The starting design was a nanobody that sat against ribosome-binding factor A from the Parcubacteria group, holding it almost entirely through CDR3.

Target sequence: MNDSRRQNKVAEAIAHQAGEFLVRYVRGGGALITVTHADIAPDLKQVTIFVSVLPKTLEEKTLKALKRLRTDFHDYLKAKTVLRNVPTVDFAIDLGEHNRQRIDELTRKDITRGDSYTRKP

Starting nanobody: DVQLVESGGGLVQPGGSLRLSCAASGRTSSSYITGWFRQAPGKAREFVVAIRTDGDTADAVSLEGRFTISRDNAKNTVYLQINSLRPEDTAVYYCASVPESESVIALLPRAWDYWGQGTLVTVSS

This is the structural model for those sequences.
Amino acid sequence: MNDSRRQNKVAEAIAHQAGEFLVRYVRGGGALITVTHADIAPDLKQVTIFVSVLPKTLEEKTLKALKRLRTDFHDYLKAKTVLRNVPTVDFAIDLGEHNRQRIDELTRKDITRGDSYTRKP
Amino acid sequence: DVQLVESGGGLVQPGGSLRLSCAASGRTSSSYITGWFRQAPGKAREFVVAIRTDGDTADAVSLEGRFTISRDNAKNTVYLQINSLRPEDTAVYYCASVPESESVIALLPRAWDYWGQGTLVTVSS
């Protein structure tokens, strides 16, 4: 039995559903919001949805608004998935994506075609 | 702290138009996003349209642009103009507000802090 593979597949499915949820129920008001990944606890009882927000100045306000939607997203997951026990949901800013975007900006001038946006999990 | 009162509902014929009003009162130390939801008999409350203080708007795609929101800041009133009315527009229409400190407009009722009592719009021949 491979628990980490199951956790990864569940997390990927939840992240996909989070993206669909935000497209359907959230209007950005000048913020570009992208779901980057989800981390699910080993016991599958808690999940954190990570997002990137541009511009950075809207991160705090946007995260606050998303946290108000935790119950609605939990209900959305109940309707859209076959999970018997839908994990408790939270939202967080993807600090790894934040650092990667910074690095890409700094290296873009020095590497004409090699500064691909590829993000490691 | 903020009270919202809707008005302007009534009985109209298909193809007609109606303007609803949402008057806000009470003390507020911040700007509010104001929006309209509606609830048809036997259905869940659904988002119609919202407006920010700066005039930026968000509307439900399924309503095909028949609903126009506007704001009169001098009167603390938000209007909903409903054109080309159809029988499926029959519903109680609710005004709602939430502090504009939020960067996003959420299309879900739980995200809104203040609600009016509703005004009934009936569309029938």

Numbering runs sequentially along each chain, not by an antibody scheme. The binder's I105 and L107 made backbone hydrogen bonds with the target's R27 and Y25, while its L108 lay against the target's helical residues F21, Y25, L69 and D72. Salt bridges joined the binder's E102 and D113 to target R68, and its R110 to target D72. All structures and changes in binding described here were computed predictions, untested by experiment.

## Round 1: S101L and L108I

With S101L and L108I, the design was far inferior to the start by the score. Binder S101 had only grazed target K61, whereas L108 had touched both helices, and the variant had no reliable pose. Isoleucine branches nearer the backbone and may have fitted that patch poorly, but neither replacement was tested alone.

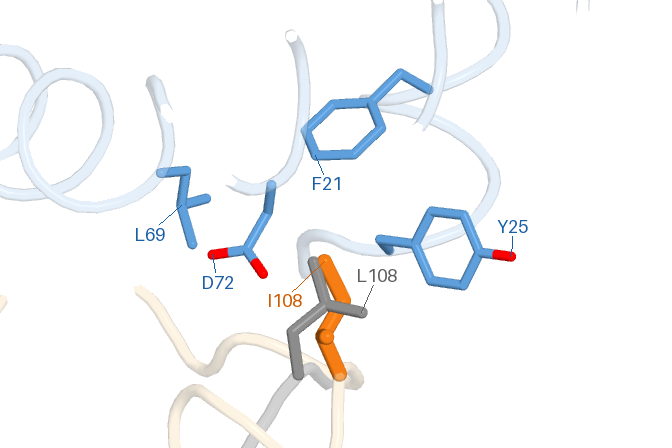
L108I beside target F21, Y25, L69 and D72, with the old side chain gray, the new one orange and target residues blue. Only one of the repeated predictions is pictured each time, with dashes for its possible hydrogen bonds; the discussion ignores those that don't recur across predictions.

## Round 2: S103A and A111G

The pair S103A and A111G proved superior by the score and became the running best. Binder position 103 exchanged a hydrogen bond to target T62 for packing against L58, K61 and T62, suggesting that a methyl group suited this surface. At binder position 111, a backbone hydrogen bond to target R68 gave way to faint contact with R68 and L69. Either replacement could have supplied the gain.

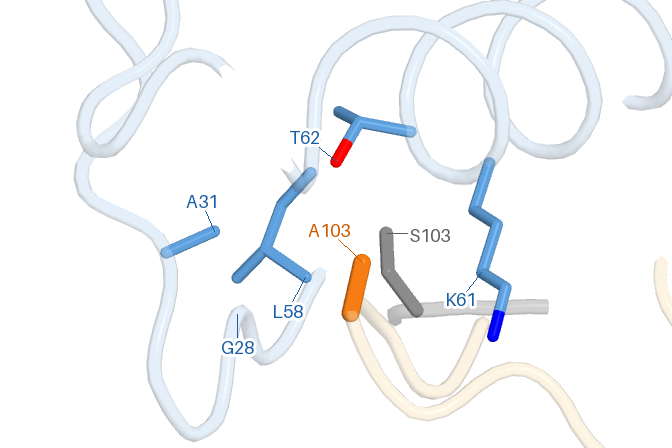
S103A near target L58, K61 and T62.

## Round 3: A58H, V104S, R110F and G111S

Combining A58H, V104S, R110F and G111S gave a design far inferior to the running best. It could not be placed with confidence. Previously, binder A58 had rested on target R27, V104 on V26 and G28, and R110 on T71 and D72. Losing valine's nonpolar surface or arginine's charge plausibly hurt, though the effects were inseparable.

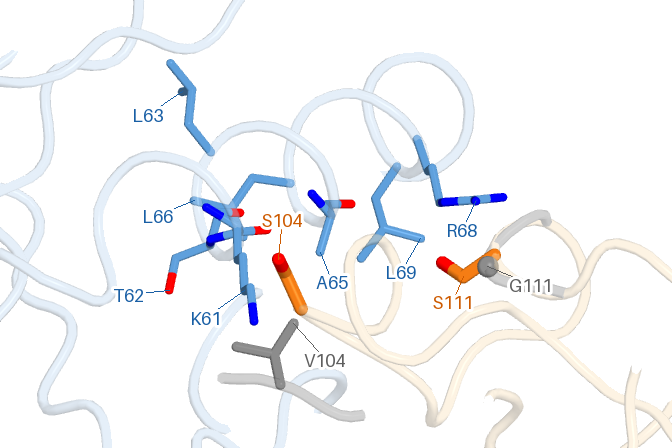
V104S and G111S laid onto the earlier pose, with target residues including T62, A65, R68 and L69.

## Round 4: I105D and G111P

By the score, I105D with G111P was greatly inferior, and no dependable pose emerged. Binder I105 had bonded to target R27 through its backbone, which aspartate could in principle also do. The added charge, or proline's restriction of the loop near target R68, may have disturbed the fit.

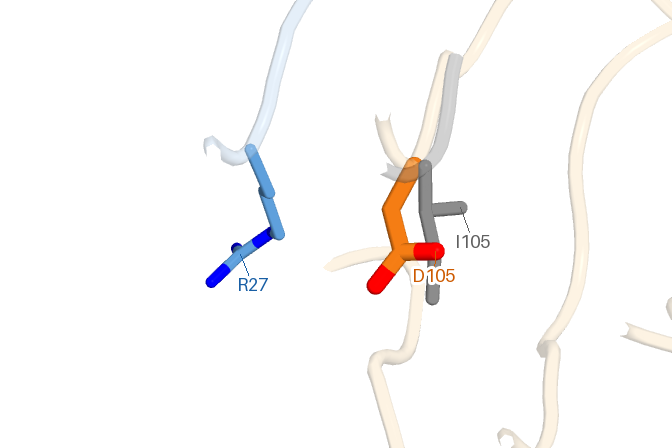
I105D next to target R27.

## Round 5: R110L

R110L alone left the design far inferior by the score. The binder's arginine had lain against target T71 and D72, forming a salt bridge with the latter; with leucine, no convincing complex was predicted. Leucine offers nonpolar surface but lacks arginine's charge and reach, so those features probably mattered.

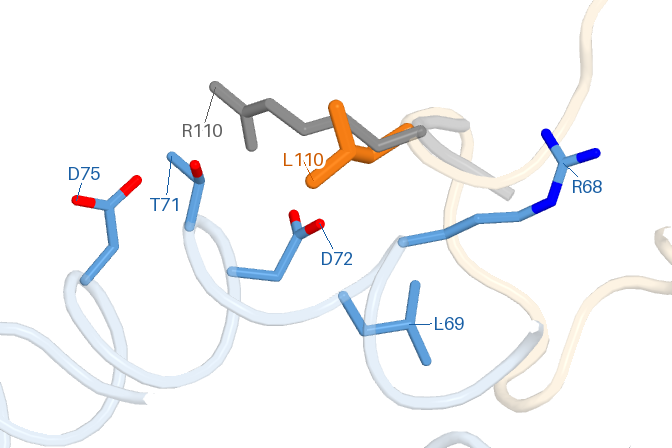
R110L overlaid on the earlier pose, near target R68, T71 and D72.

## Round 6: V98Y

Another single replacement, V98Y, was far inferior to the running best. Both side chains merely brushed target R68. Elsewhere, binder E102 gained packing against target K64 and A65, and V104 against R27, while A103 lost its contact with T62. The larger ring may have shifted the loop, but these contacts did not explain so large a drop.

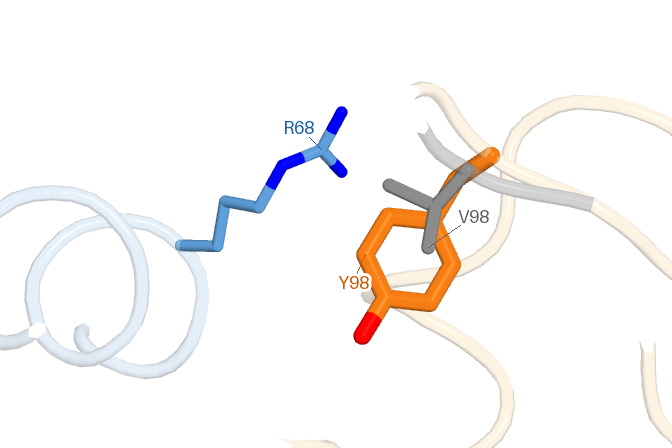
V98Y alongside target R68.

## Round 7: L107Y and G111N

The variant carrying L107Y and G111N came out much inferior by the score, and its placement was uncertain. Binder L107 had combined a backbone bond to target Y25 with packing against Y25 and R27. Tyrosine may have been too bulky there, or asparagine may have crowded the loop at position 111.

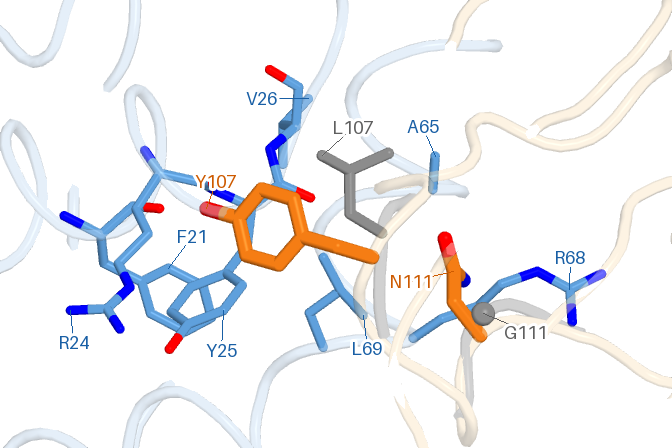
L107Y and G111N superimposed on the earlier pose, with target residues including F21, Y25, R68 and L69.

## Round 8: A106L

A106L was superior by the score and was carried forward with the round 2 replacements. The binder's alanine had reached only target L69, whereas leucine reached V26, A65, R68 and L69. Binder R110 also gained a backbone hydrogen bond to target R68. The longer nonpolar side chain probably filled spare room between the target's loop and helix.

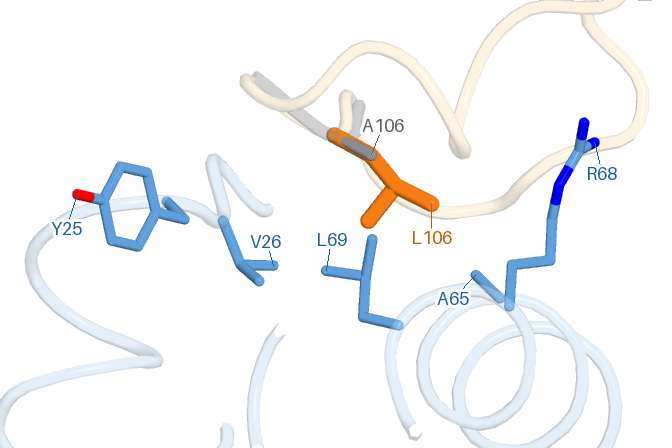
A106L among target Y25, V26, A65, R68 and L69.

## Round 9: S29F and D56V

S29F in CDR1 and D56V in CDR2 together yielded a design far inferior to the new running best. Neither original residue had held a lasting contact with the target, yet the variant lacked a trustworthy pose. Direct contacts offered no explanation.

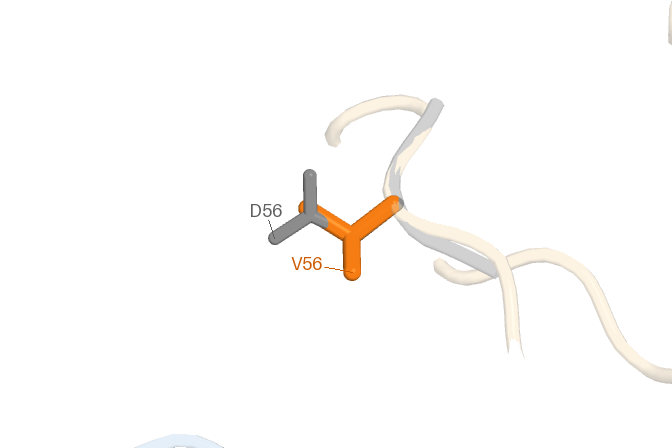
D56V laid onto the earlier pose, with no target residue close enough to draw.

## Round 10: E102Q and G111D

After E102Q and G111D, the design was far inferior by the score and sat in a different pose. Binder position 102 lost its salt bridge to target R68 and only skimmed R27, while D111 found no stable partner. Removing one negative charge and adding another may have upset the arrangement around R68.

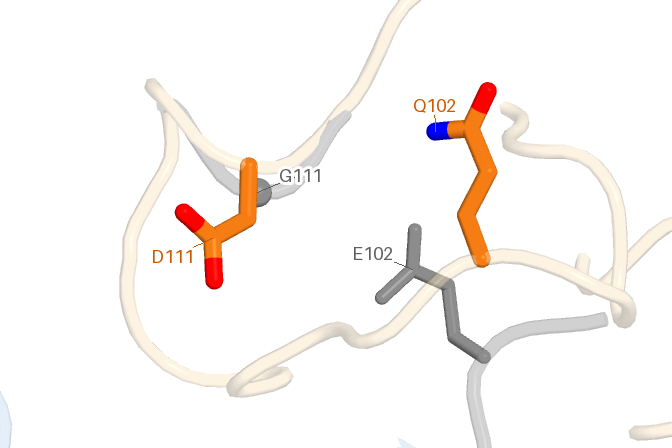
E102Q and G111D, with the old binder laid onto the new pose and no target residue near enough to draw.

## Round 11: S29L and S101R

Pairing S29L with S101R was heavily inferior by the score and left the pose unresolved. Binder S29 had made no consistent contact, and S101 had lightly touched target K61. Arginine might have been repelled by that lysine, although its effect was not isolated.

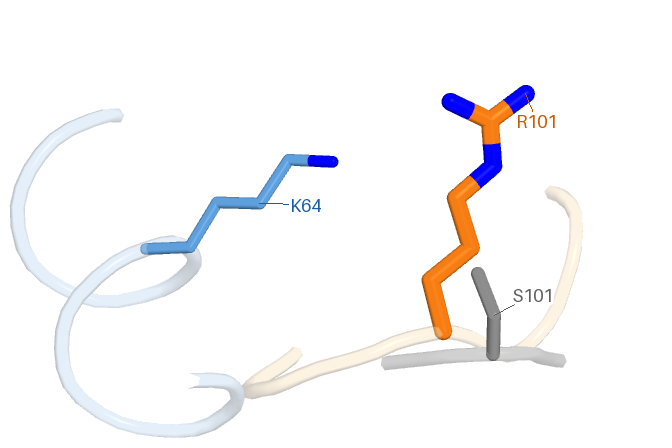
S101R overlaid on the earlier pose, beside target K64.

## Round 12: S101I, E102I, L107W and R110D

The set S101I, E102I, L107W and R110D was far inferior to the running best, with no credible pose. It removed the binder charges that had paired with target R68 and D72, and put an acid where arginine had faced the acidic D72. Repulsion was a plausible cause, as was tryptophan's bulk near target Y25 and R27.

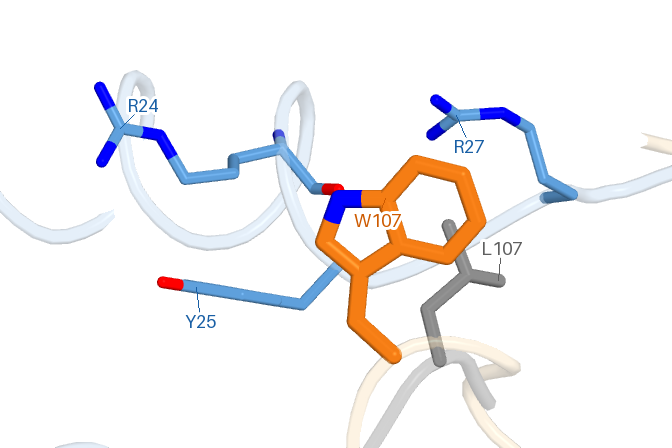
L107W placed on the earlier pose, near target R24, Y25 and R27.

## Round 13: A58Q, V104E, L106Y and D113E

Together, A58Q, V104E, L106Y and D113E were far inferior by the score, and the complex could not be modelled confidently. Binder V104 had rested on target V26, R27 and G28, and L106 had spanned loop and helix, so charge or extra bulk may have fitted badly. The longer side chains at binder positions 58 and 113 could also have disturbed contacts with target R27 and R68.

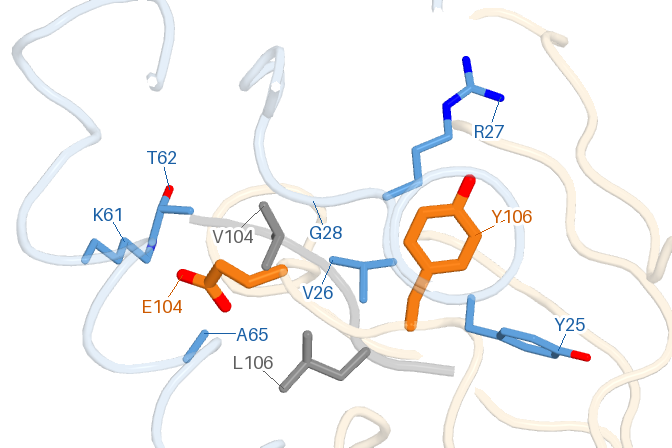
V104E and L106Y with target residues including V26, R27, G28 and A65.

## Round 14: S31T, I33T, E100G and S101E

S31T, I33T, E100G and S101E made the design superior by the score, and it became the running best. Binder positions 31, 33 and 100 had no persistent target contact before or after, and position 101 still only grazed target K61. Attraction between glutamate and that lysine, or a change in loop shape, might have helped, but the contacts showed no clear cause.

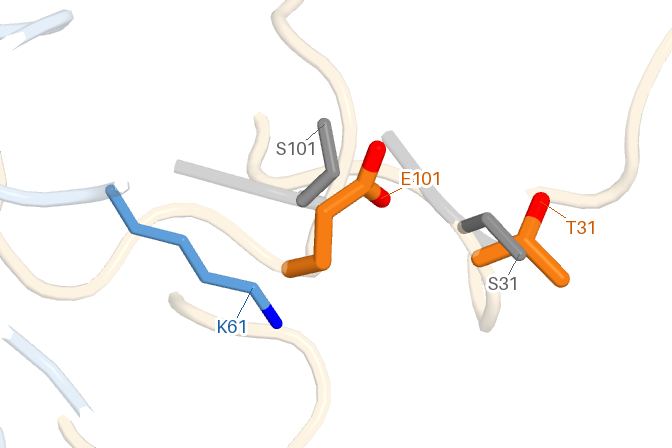
S101E and S31T, shown with target K61.

## Round 15: D56N

D56N was about level by the score, so the running best stood. Binder D56 had by now come into faint contact with target G29, and asparagine made no regular contact. The charge at this peripheral position appeared to matter little.

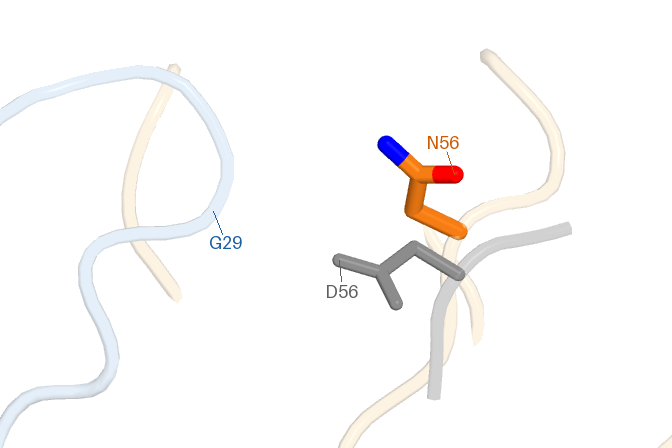
D56N near target G29.

## The resulting design

The overall best came from round 14 and was far superior to the start by the score, with a confidently predicted interface. It carried S31T, I33T, E100G, S101E, S103A, A106L and A111G.

Final nanobody: DVQLVESGGGLVQPGGSLRLSCAASGRTSSTYTTGWFRQAPGKAREFVVAIRTDGDTADAVSLEGRFTISRDNAKNTVYLQINSLRPEDTAVYYCASVPGEEAVILLLPRGWDYWGQGTLVTVSS

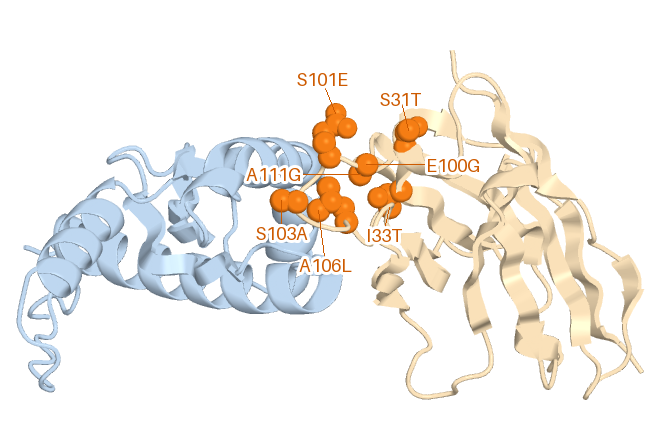
The whole final complex, with the target pale blue, the binder pale orange and side chains that differ from the start as orange spheres.

The predictions favored a nonpolar CDR3 core: small A103 against target L58, K61 and T62, V104 on the target's loop, and leucines at 106, 107 and 108 across the surface around target Y25 and L69. Leucine at 106 was the only gain traced to one replacement. Backbone bonds from binder I105 and L107 aligned this stretch, with A58 resting on target R27.

Beside the core, they favored complementary charges, with binder R110 facing target D72 and binder D113 facing target R68. The earlier salt bridge from binder E102 was not among the final contacts. The clearest replacements to avoid were leucine at 110 and tyrosine at 98. Polar residues at 104, aromatics at 106 or 107, isoleucine at 108 and anything larger than alanine at 111 also appeared only in inferior designs, but always alongside other replacements, so those warnings remained tentative.